Nanobody substitutions against a bacterial sigma 54 modulation protein

The target is the bacterial sigma 54 modulation protein / S30EA ribosomal protein.

Target sequence: MHVEVNTDTRTSVDATAATTRIENGLARYRERLTRVEAHLSDVNGPKGGHDIRCALEARPAGHQPLAVTNEAHTPEDSVKGAVEKMGRLLEHTFGRIDDAKGHTSASGLPT

Starting nanobody, numbered sequentially along the chain: EVQVVESGGGLVQPGGSLRLSCAASGFSSGAIPWDMGWYRQAPGNQHERVAIIMSDGDTRYPDSVKGRFTISRDNAKNTGYLQMNSLKSEDTAVYYCATTSISRERGYYPYWGQGTQVTVSS

The predicted pose of the binder on its target:
Amino acid sequence: MHVEVNTDTRTSVDATAATTRIENGLARYRERLTRVEAHLSDVNGPKGGHDIRCALEARPAGHQPLAVTNEAHTPEDSVKGAVEKMGRLLEHTFGRIDDAKGHTSASGLPT
Amino acid sequence: EVQVVESGGGLVQPGGSLRLSCAASGFSSGAIPWDMGWYRQAPGNQHERVAIIMSDGDTRYPDSVKGRFTISRDNAKNTGYLQMNSLKSEDTAVYYCATTSISRERGYYPYWGQGTQVTVSS
């Protein structure tokens, strides 16, 4: 699993910490994902609020890409929420794939 | 290629309502749901995002429009909507729909429409 973090934010982002968060949060899918990309950008608030948007794309082997987005006040929280959304999406997606292939899933749940 | 077309703009009195539509087309088979957002630009100002609906249905609005604007999406029609109520003169702008798609490219590239004019004037 190759992880790439791209930033287009005014606030400096610790790309190593973001990479580590993504790797750890998606570790159970490491052998099923070829690539994960995160793109962080600023989201302007109407009264001086400053949110960070994280767009997270995962590329499962033999499956179309999946994407989620999250917005939070800090880069760390934005990445954390995006990883959580992606984990749920991957669990659902791989659960459906594994059920179609004879009732084996990454989570161990029966059909 | 993905195309985005806005419609529904016009002239309306203060306190009035408009519903904008964003028709998206050209997605390849297997493209997965993505964000759809509405932005506006008044002369001399930068773009301001006024609504976004994320792939999981999560929505965000700035305080300037919260409670007055509502974003929605019909995934079966690949169409998004912005319901604008209690319109004010400050809402006068060109409104743009923007959307991202997941494709063989980077998957995070936004696609913009040409814009639709909304004018709030007595």
């Amino acid at each position: 699993m190759h992880v790439e973090v791209n930033t287009d934010t005014r606030t400096s982002v610790d790309a190593t910490a973001a990479t580590t968060r993504i790797e750890n949060g998606l570790a159970r899918y490491r052998e099923r994902l070829t690539r994960v990309e995160a793109h962080l950008s600023d989201v302007n608030g109407p009264k001086g609020g400053h949110d960070i948007r994280c767009a997270l794309e995962a590329r499962p082997a033999g499956h179309q890409p999946l994407a989620v987005t999250n917005e939070a006040h800090t880069p760390e929280d934005s990445v954390k929420g995006a990883v959580e959304k992606m984990g749920r999406l991957l669990e659902h997606t791989f659960g459906r794939i594994d059920d179609a292939k004879g009732h084996t899933s990454a989570s161990g749940l029966p059909t | 290629e993905v195309q985005v077309v806005e419609s529904g703009g016009g002239l309306v009195q203060p306190g009035g309502s408009l519903r904008l539509s964003c028709a998206a087309s050209g997605f390849s088979s297997g493209a997965i749901p993505w964000d759809m957002g509405w932005y506006r630009q008044a002369p001399g100002n930068q773009h301001e995002r006024v609504a976004i609906i994320m792939s999981d249905g999560d929505t965000r609005y700035p305080d300037s429009v919260k409670g007055r604007f509502t974003i929605s999406r019909d995934n079966a029609k690949n169409t998004g909507y912005l319901q604008m109520n209690s319109l004010k003169s400050e809402d006068t702008a060109v409104y743009y729909c923007a959307t991202t798609s997941i494709s063989r490219e980077r998957g995070y590239y936004p696609y913009w429409g040409q814009g639709t004019q909304v004018t709030v004037s007595s």

All structures and binding effects described here are computed predictions, not experimental measurements.

1. What does M54Y, in the binder's CDR2, do? Result: The variant is a much poorer predicted binder, so the starting design stays. Binder M54 rests against target E71, and a rigid ring may not fit where flexible methionine does. The variant has no reliable modelled pose to confirm this.

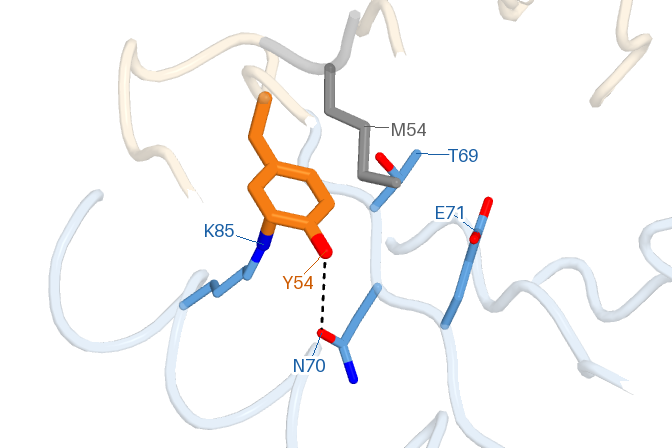
M54Y with target T69, N70, E71 and K85; close-ups show the old side chain in gray, the new in orange and target residues in blue. Here and below, any dashes link polar atoms that lie close in one sampled model; the text counts only contacts that most of the models share.

2. How does the binder fare with D35Y in CDR1 and D56E in CDR2? Result: Predicted affinity decreases sharply, and neither is kept. Binder D35 forms a salt bridge with target R53 and a hydrogen bond to target T69, while binder D56 pairs with target K85. Tyrosine removes one charge and glutamate moves the other outward. Either could disrupt the interface.

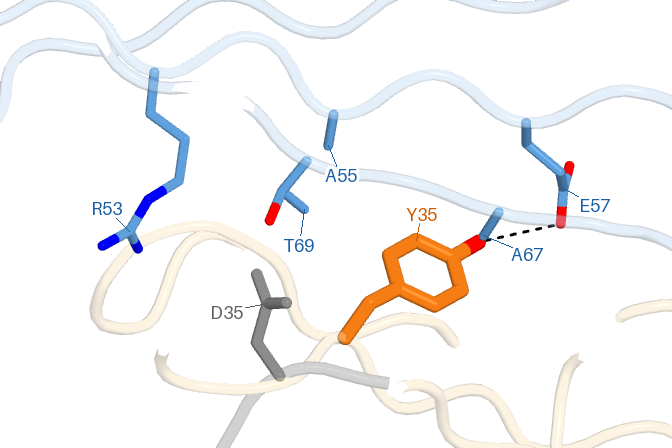
D35Y with target R53, A67 and T69.

3. What follows from M54V together with Y108I in CDR3? Result: The pair is computed to be highly unfavorable and is dropped. Binder M54 and Y108 lie against target E71 and H39, respectively. Shorter, branched side chains may fail to reach these partners, although the variant's placement is uncertain.

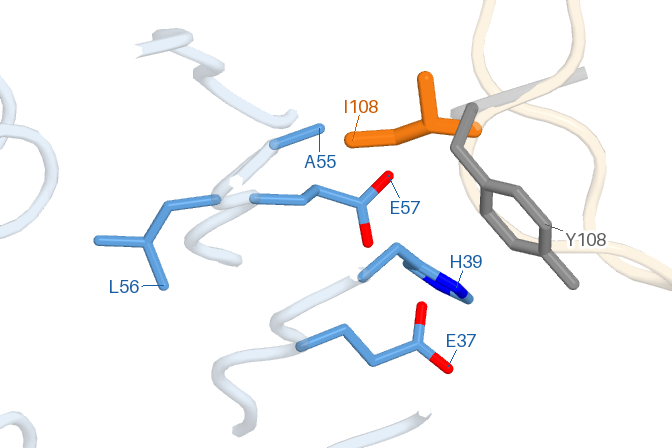
Y108I with target H39, A55 and E57.

4. What about W34L in CDR1 with I52Y in CDR2? Result: Predicted affinity increases, making this the best design so far. Binder W34 has no consistent partner, whereas L34 sits against target A67. Binder I52 only grazes target E71, but Y52 lies against target E71 and R53 and hydrogen-bonds to the latter. Binder M54 shifts from target E71 to N70. Leucine suits a small nonpolar patch and tyrosine suits long charged side chains, so either may contribute.

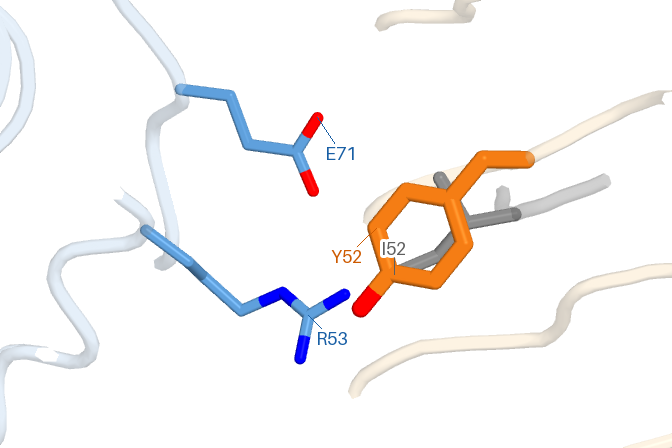
I52Y with target R53 and E71.

5. What happens with D35H plus the CDR2 substitutions M54N and S55Q? Result: This is expected to be a far weaker binder than the step 4 design, which stays. There, binder D35 hydrogen-bonds to target T69, binder M54 covers target T69 and N70, and binder S55 brushes target A67 and V68. Losing the carboxylate or methionine's nonpolar surface could matter, but the new contacts cannot be assigned.

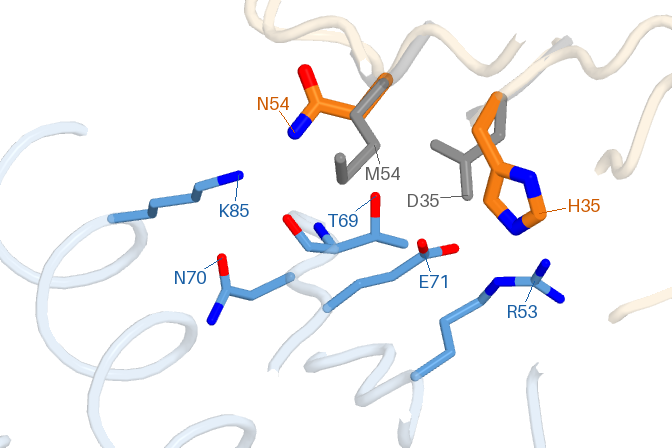
M54N and D35H laid onto the earlier design's pose, with target R53, T69, N70 and E71.

6. What is the effect of Y52A alone? Result: It is predicted to be deleterious, and Y52 stays. Alanine gives up the hydrogen bond to target R53 and the packing against R53 and E71. Binder M54 regains contact with target E71, apparently without making up for the missing tyrosine.

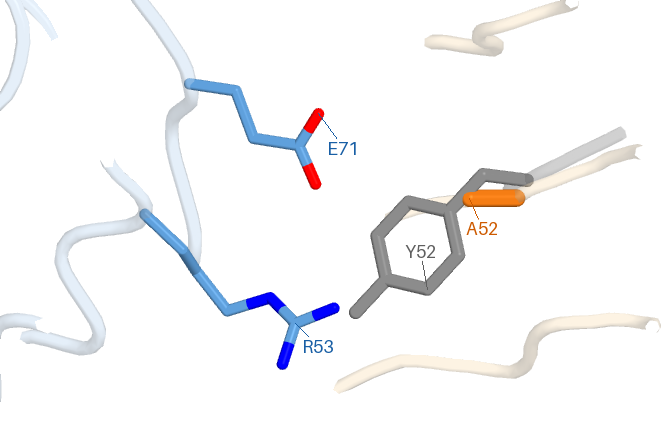
Y52A with target R53 and E71.

7. How does Y52I fare alongside R104G in CDR3? Result: The combination is predicted to be roughly neutral and is not adopted. Isoleucine loses tyrosine's contacts with target R53 and only skims target E71. Glycine makes no lasting contact, but it removes binder R104's positive charge from beside target R59. Relief of that repulsion may offset a loss at position 52.

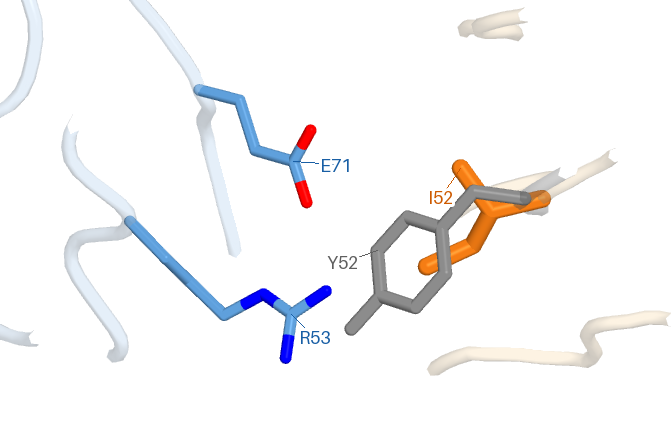
Y52I with target R53 and E71.

8. What do D56I and the CDR3 substitution I102L do together? Result: Predicted affinity decreases greatly, so both are discarded. Binder D56 pairs with target K85, and binder I102 now leans on target E57. Isoleucine cannot form a salt bridge, while leucine changes mainly shape. The lost charge seems the likelier cause, though this step cannot separate them.

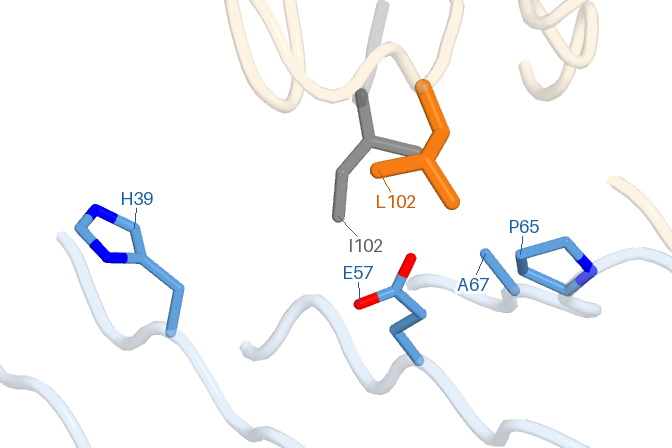
I102L with target H39, E57, P65 and A67.

9. What does R60K in CDR2 change? Result: The variant is a poorer predicted binder, and the step 4 design stands. Binder R60 hydrogen-bonds to the backbone of target E71, whereas K60 forms a salt bridge with target D51. Binder D35 also loses its hydrogen bond to target T69, and binder D58 its salt bridge with target K85. The new pairing seems not to cover these losses.

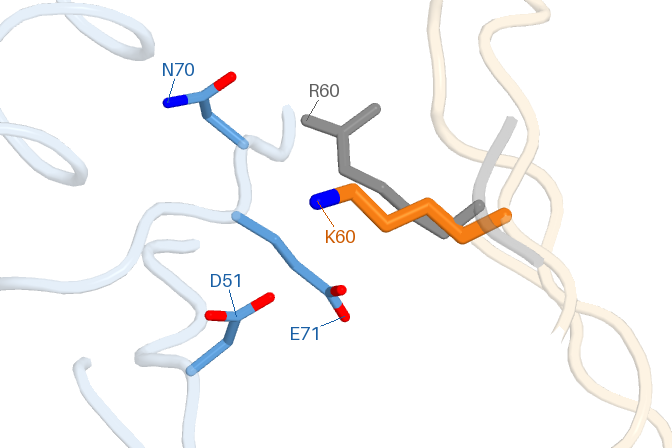
R60K with target D51, N70 and E71.

10. What comes of P33L, S55I and R104E, one in each CDR? Result: The set is predicted to be beneficial and gives the best design so far. Binder position 33 has no stable contact before or after, and position 55 still only brushes target A67 and V68. Binder E104 replaces a like-charge encounter with a salt bridge to target R59. This reversal is a plausible explanation, but it is not tested alone. Elsewhere, binder M54 gains contact with target E71, and binder Y108 loses a hydrogen bond to target R53.

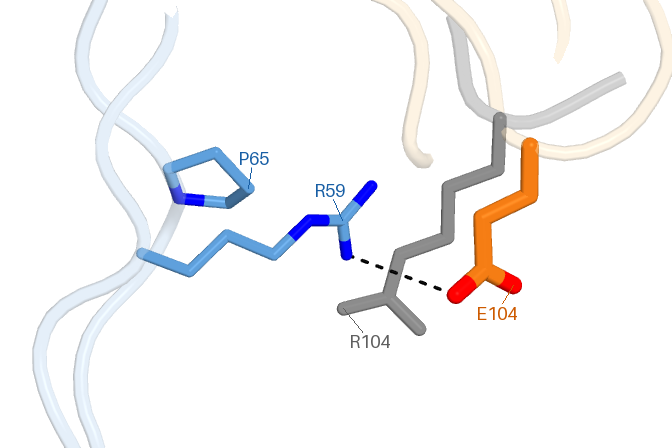
R104E with target R59 and P65.

11. How does the binder respond to P110E in CDR3? Result: It is expected to be a stronger binder, and E110 is carried forward. Proline has no regular partner, and glutamate only just reaches target R53. Attraction between opposite charges may help, but so faint a contact does not fully explain the gain.

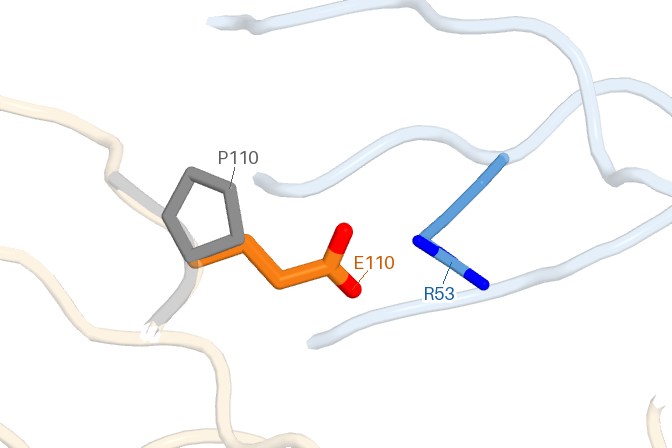
P110E with target R53.

12. What happens when I32W in CDR1 joins M54A and E104Y? Result: Together they are computed to be strongly unfavorable, and none is kept. Binder I32 nestles against target P65 and A67, and binder M54 against target T69 and E71. Binder E104 now meets target R59 only lightly. Tryptophan may crowd its site, alanine may leave a gap, and tyrosine removes a charge. No dependable pose distinguishes these possibilities.

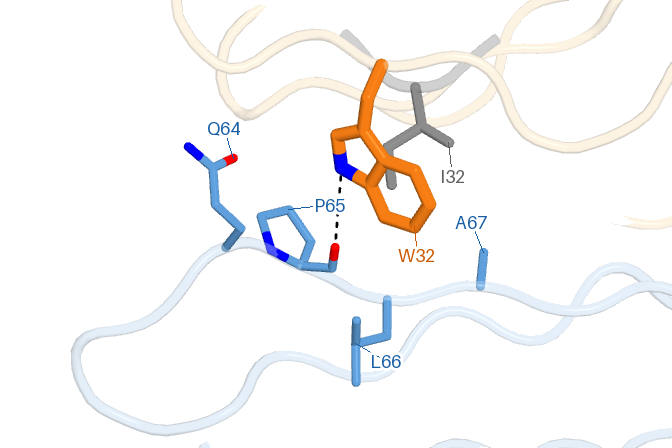
I32W with target Q64, P65, L66 and A67.

13. What about D35S, Y52W and D56E? Result: This variant is a far poorer predicted binder than the step 11 design and is set aside. The substitutions alter the binder's polar partners for target T69, R53 and K85, respectively. Serine is shorter, tryptophan lacks the hydroxyl and glutamate is longer, so any could spoil a bond. D56E also appears in step 2, again with another substitution, leaving its own effect unknown.

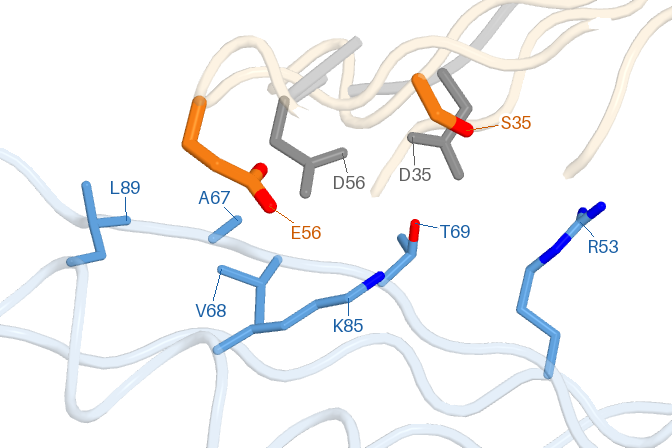
D56E and D35S with target R53, T69 and K85.

14. What does D56M do by itself? Result: Predicted affinity decreases steeply, and D56 stays. Aspartate both touches target K85 and forms a salt bridge with it, while the methionine variant cannot be placed with confidence. This suggests that a short acid matters here, consistent with steps 2, 8 and 13.

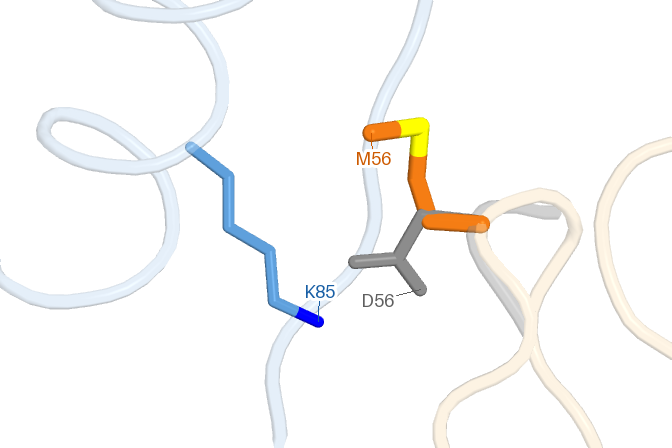
D56M laid onto the earlier design's pose, with target K85.

15. What is the effect of E110D? Result: The substitution is computed to be unfavorable, so E110 remains. Aspartate keeps the charge but loses the light contact with target R53, suggesting that reach matters. Binder framework residue E48 also leaves target P46, while binder L34 gains contact with target T69, so the cause may not be purely local.

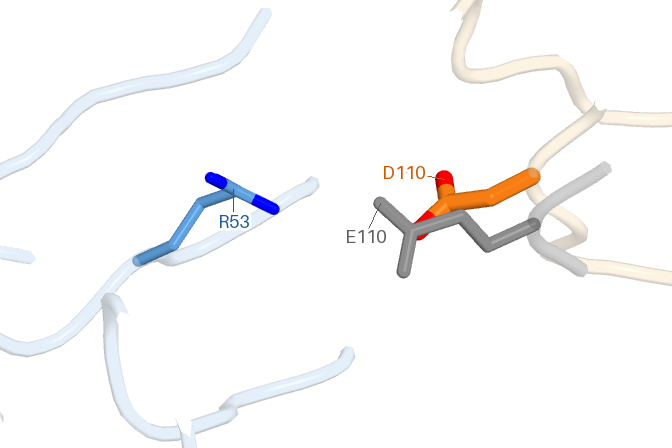
E110D with target R53.

16. How does Y52I fare on its own? Result: It is predicted to be deleterious, and Y52 is retained. Isoleucine makes only glancing contact with target R53 and E71, with no hydrogen bond. Binder I32 and L34 pick up target L66 and T69, respectively, and binder D35 gains a salt bridge with target R53, apparently without compensating. This supports the inference that R104G masks a loss in step 7.

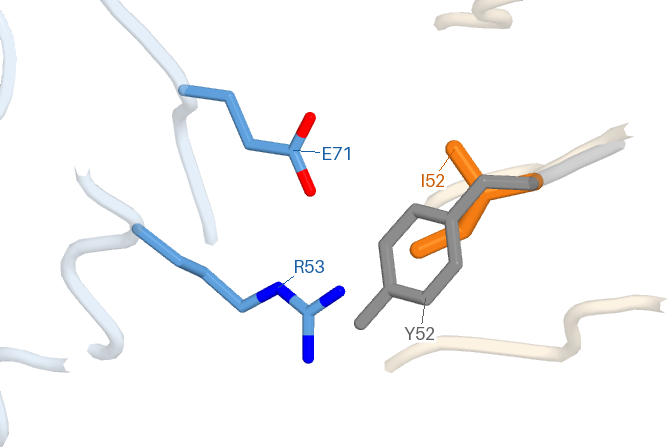
Y52I with target R53 and E71.

The best design overall comes from step 11. It carries P33L, W34L, I52Y, S55I, R104E and P110E, has a confidently modelled interface, and is a much better predicted binder than the start.

Final sequence: EVQVVESGGGLVQPGGSLRLSCAASGFSSGAILLDMGWYRQAPGNQHERVAYIMIDGDTRYPDSVKGRFTISRDNAKNTGYLQMNSLKSEDTAVYYCATTSISEERGYYEYWGQGTQVTVSS

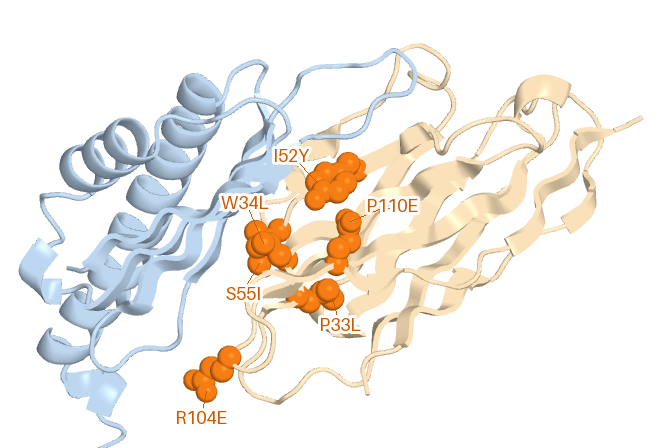
The final complex, with the target in pale blue, the binder in pale orange and side chains that differ from the start as orange spheres.

Against this target, the predictions favor well-matched polar side chains. Single substitutions support four binder positions: aspartate at 56 for target K85, tyrosine at 52 for target R53 and E71, arginine at 60 for the target E71 backbone, and glutamate at 110 near target R53. The modelled contacts also point to binder D35, D58 and R49 as partners for target T69, K85 and E71, respectively.

Nonpolar and aromatic packing completes the interface, with binder I32 and L34 at target A67, binder M54 across target T69 and E71, binder I102 on target E57, and binder Y108 on target H39 and A55. The predictions argue against removing the acid at binder position 56, placing tyrosine at 54, shrinking 52 and, less directly, leaving a positive charge at 104. Even charge-preserving substitutions at 60 and 110 lower predicted affinity, so length and shape appear to matter alongside charge.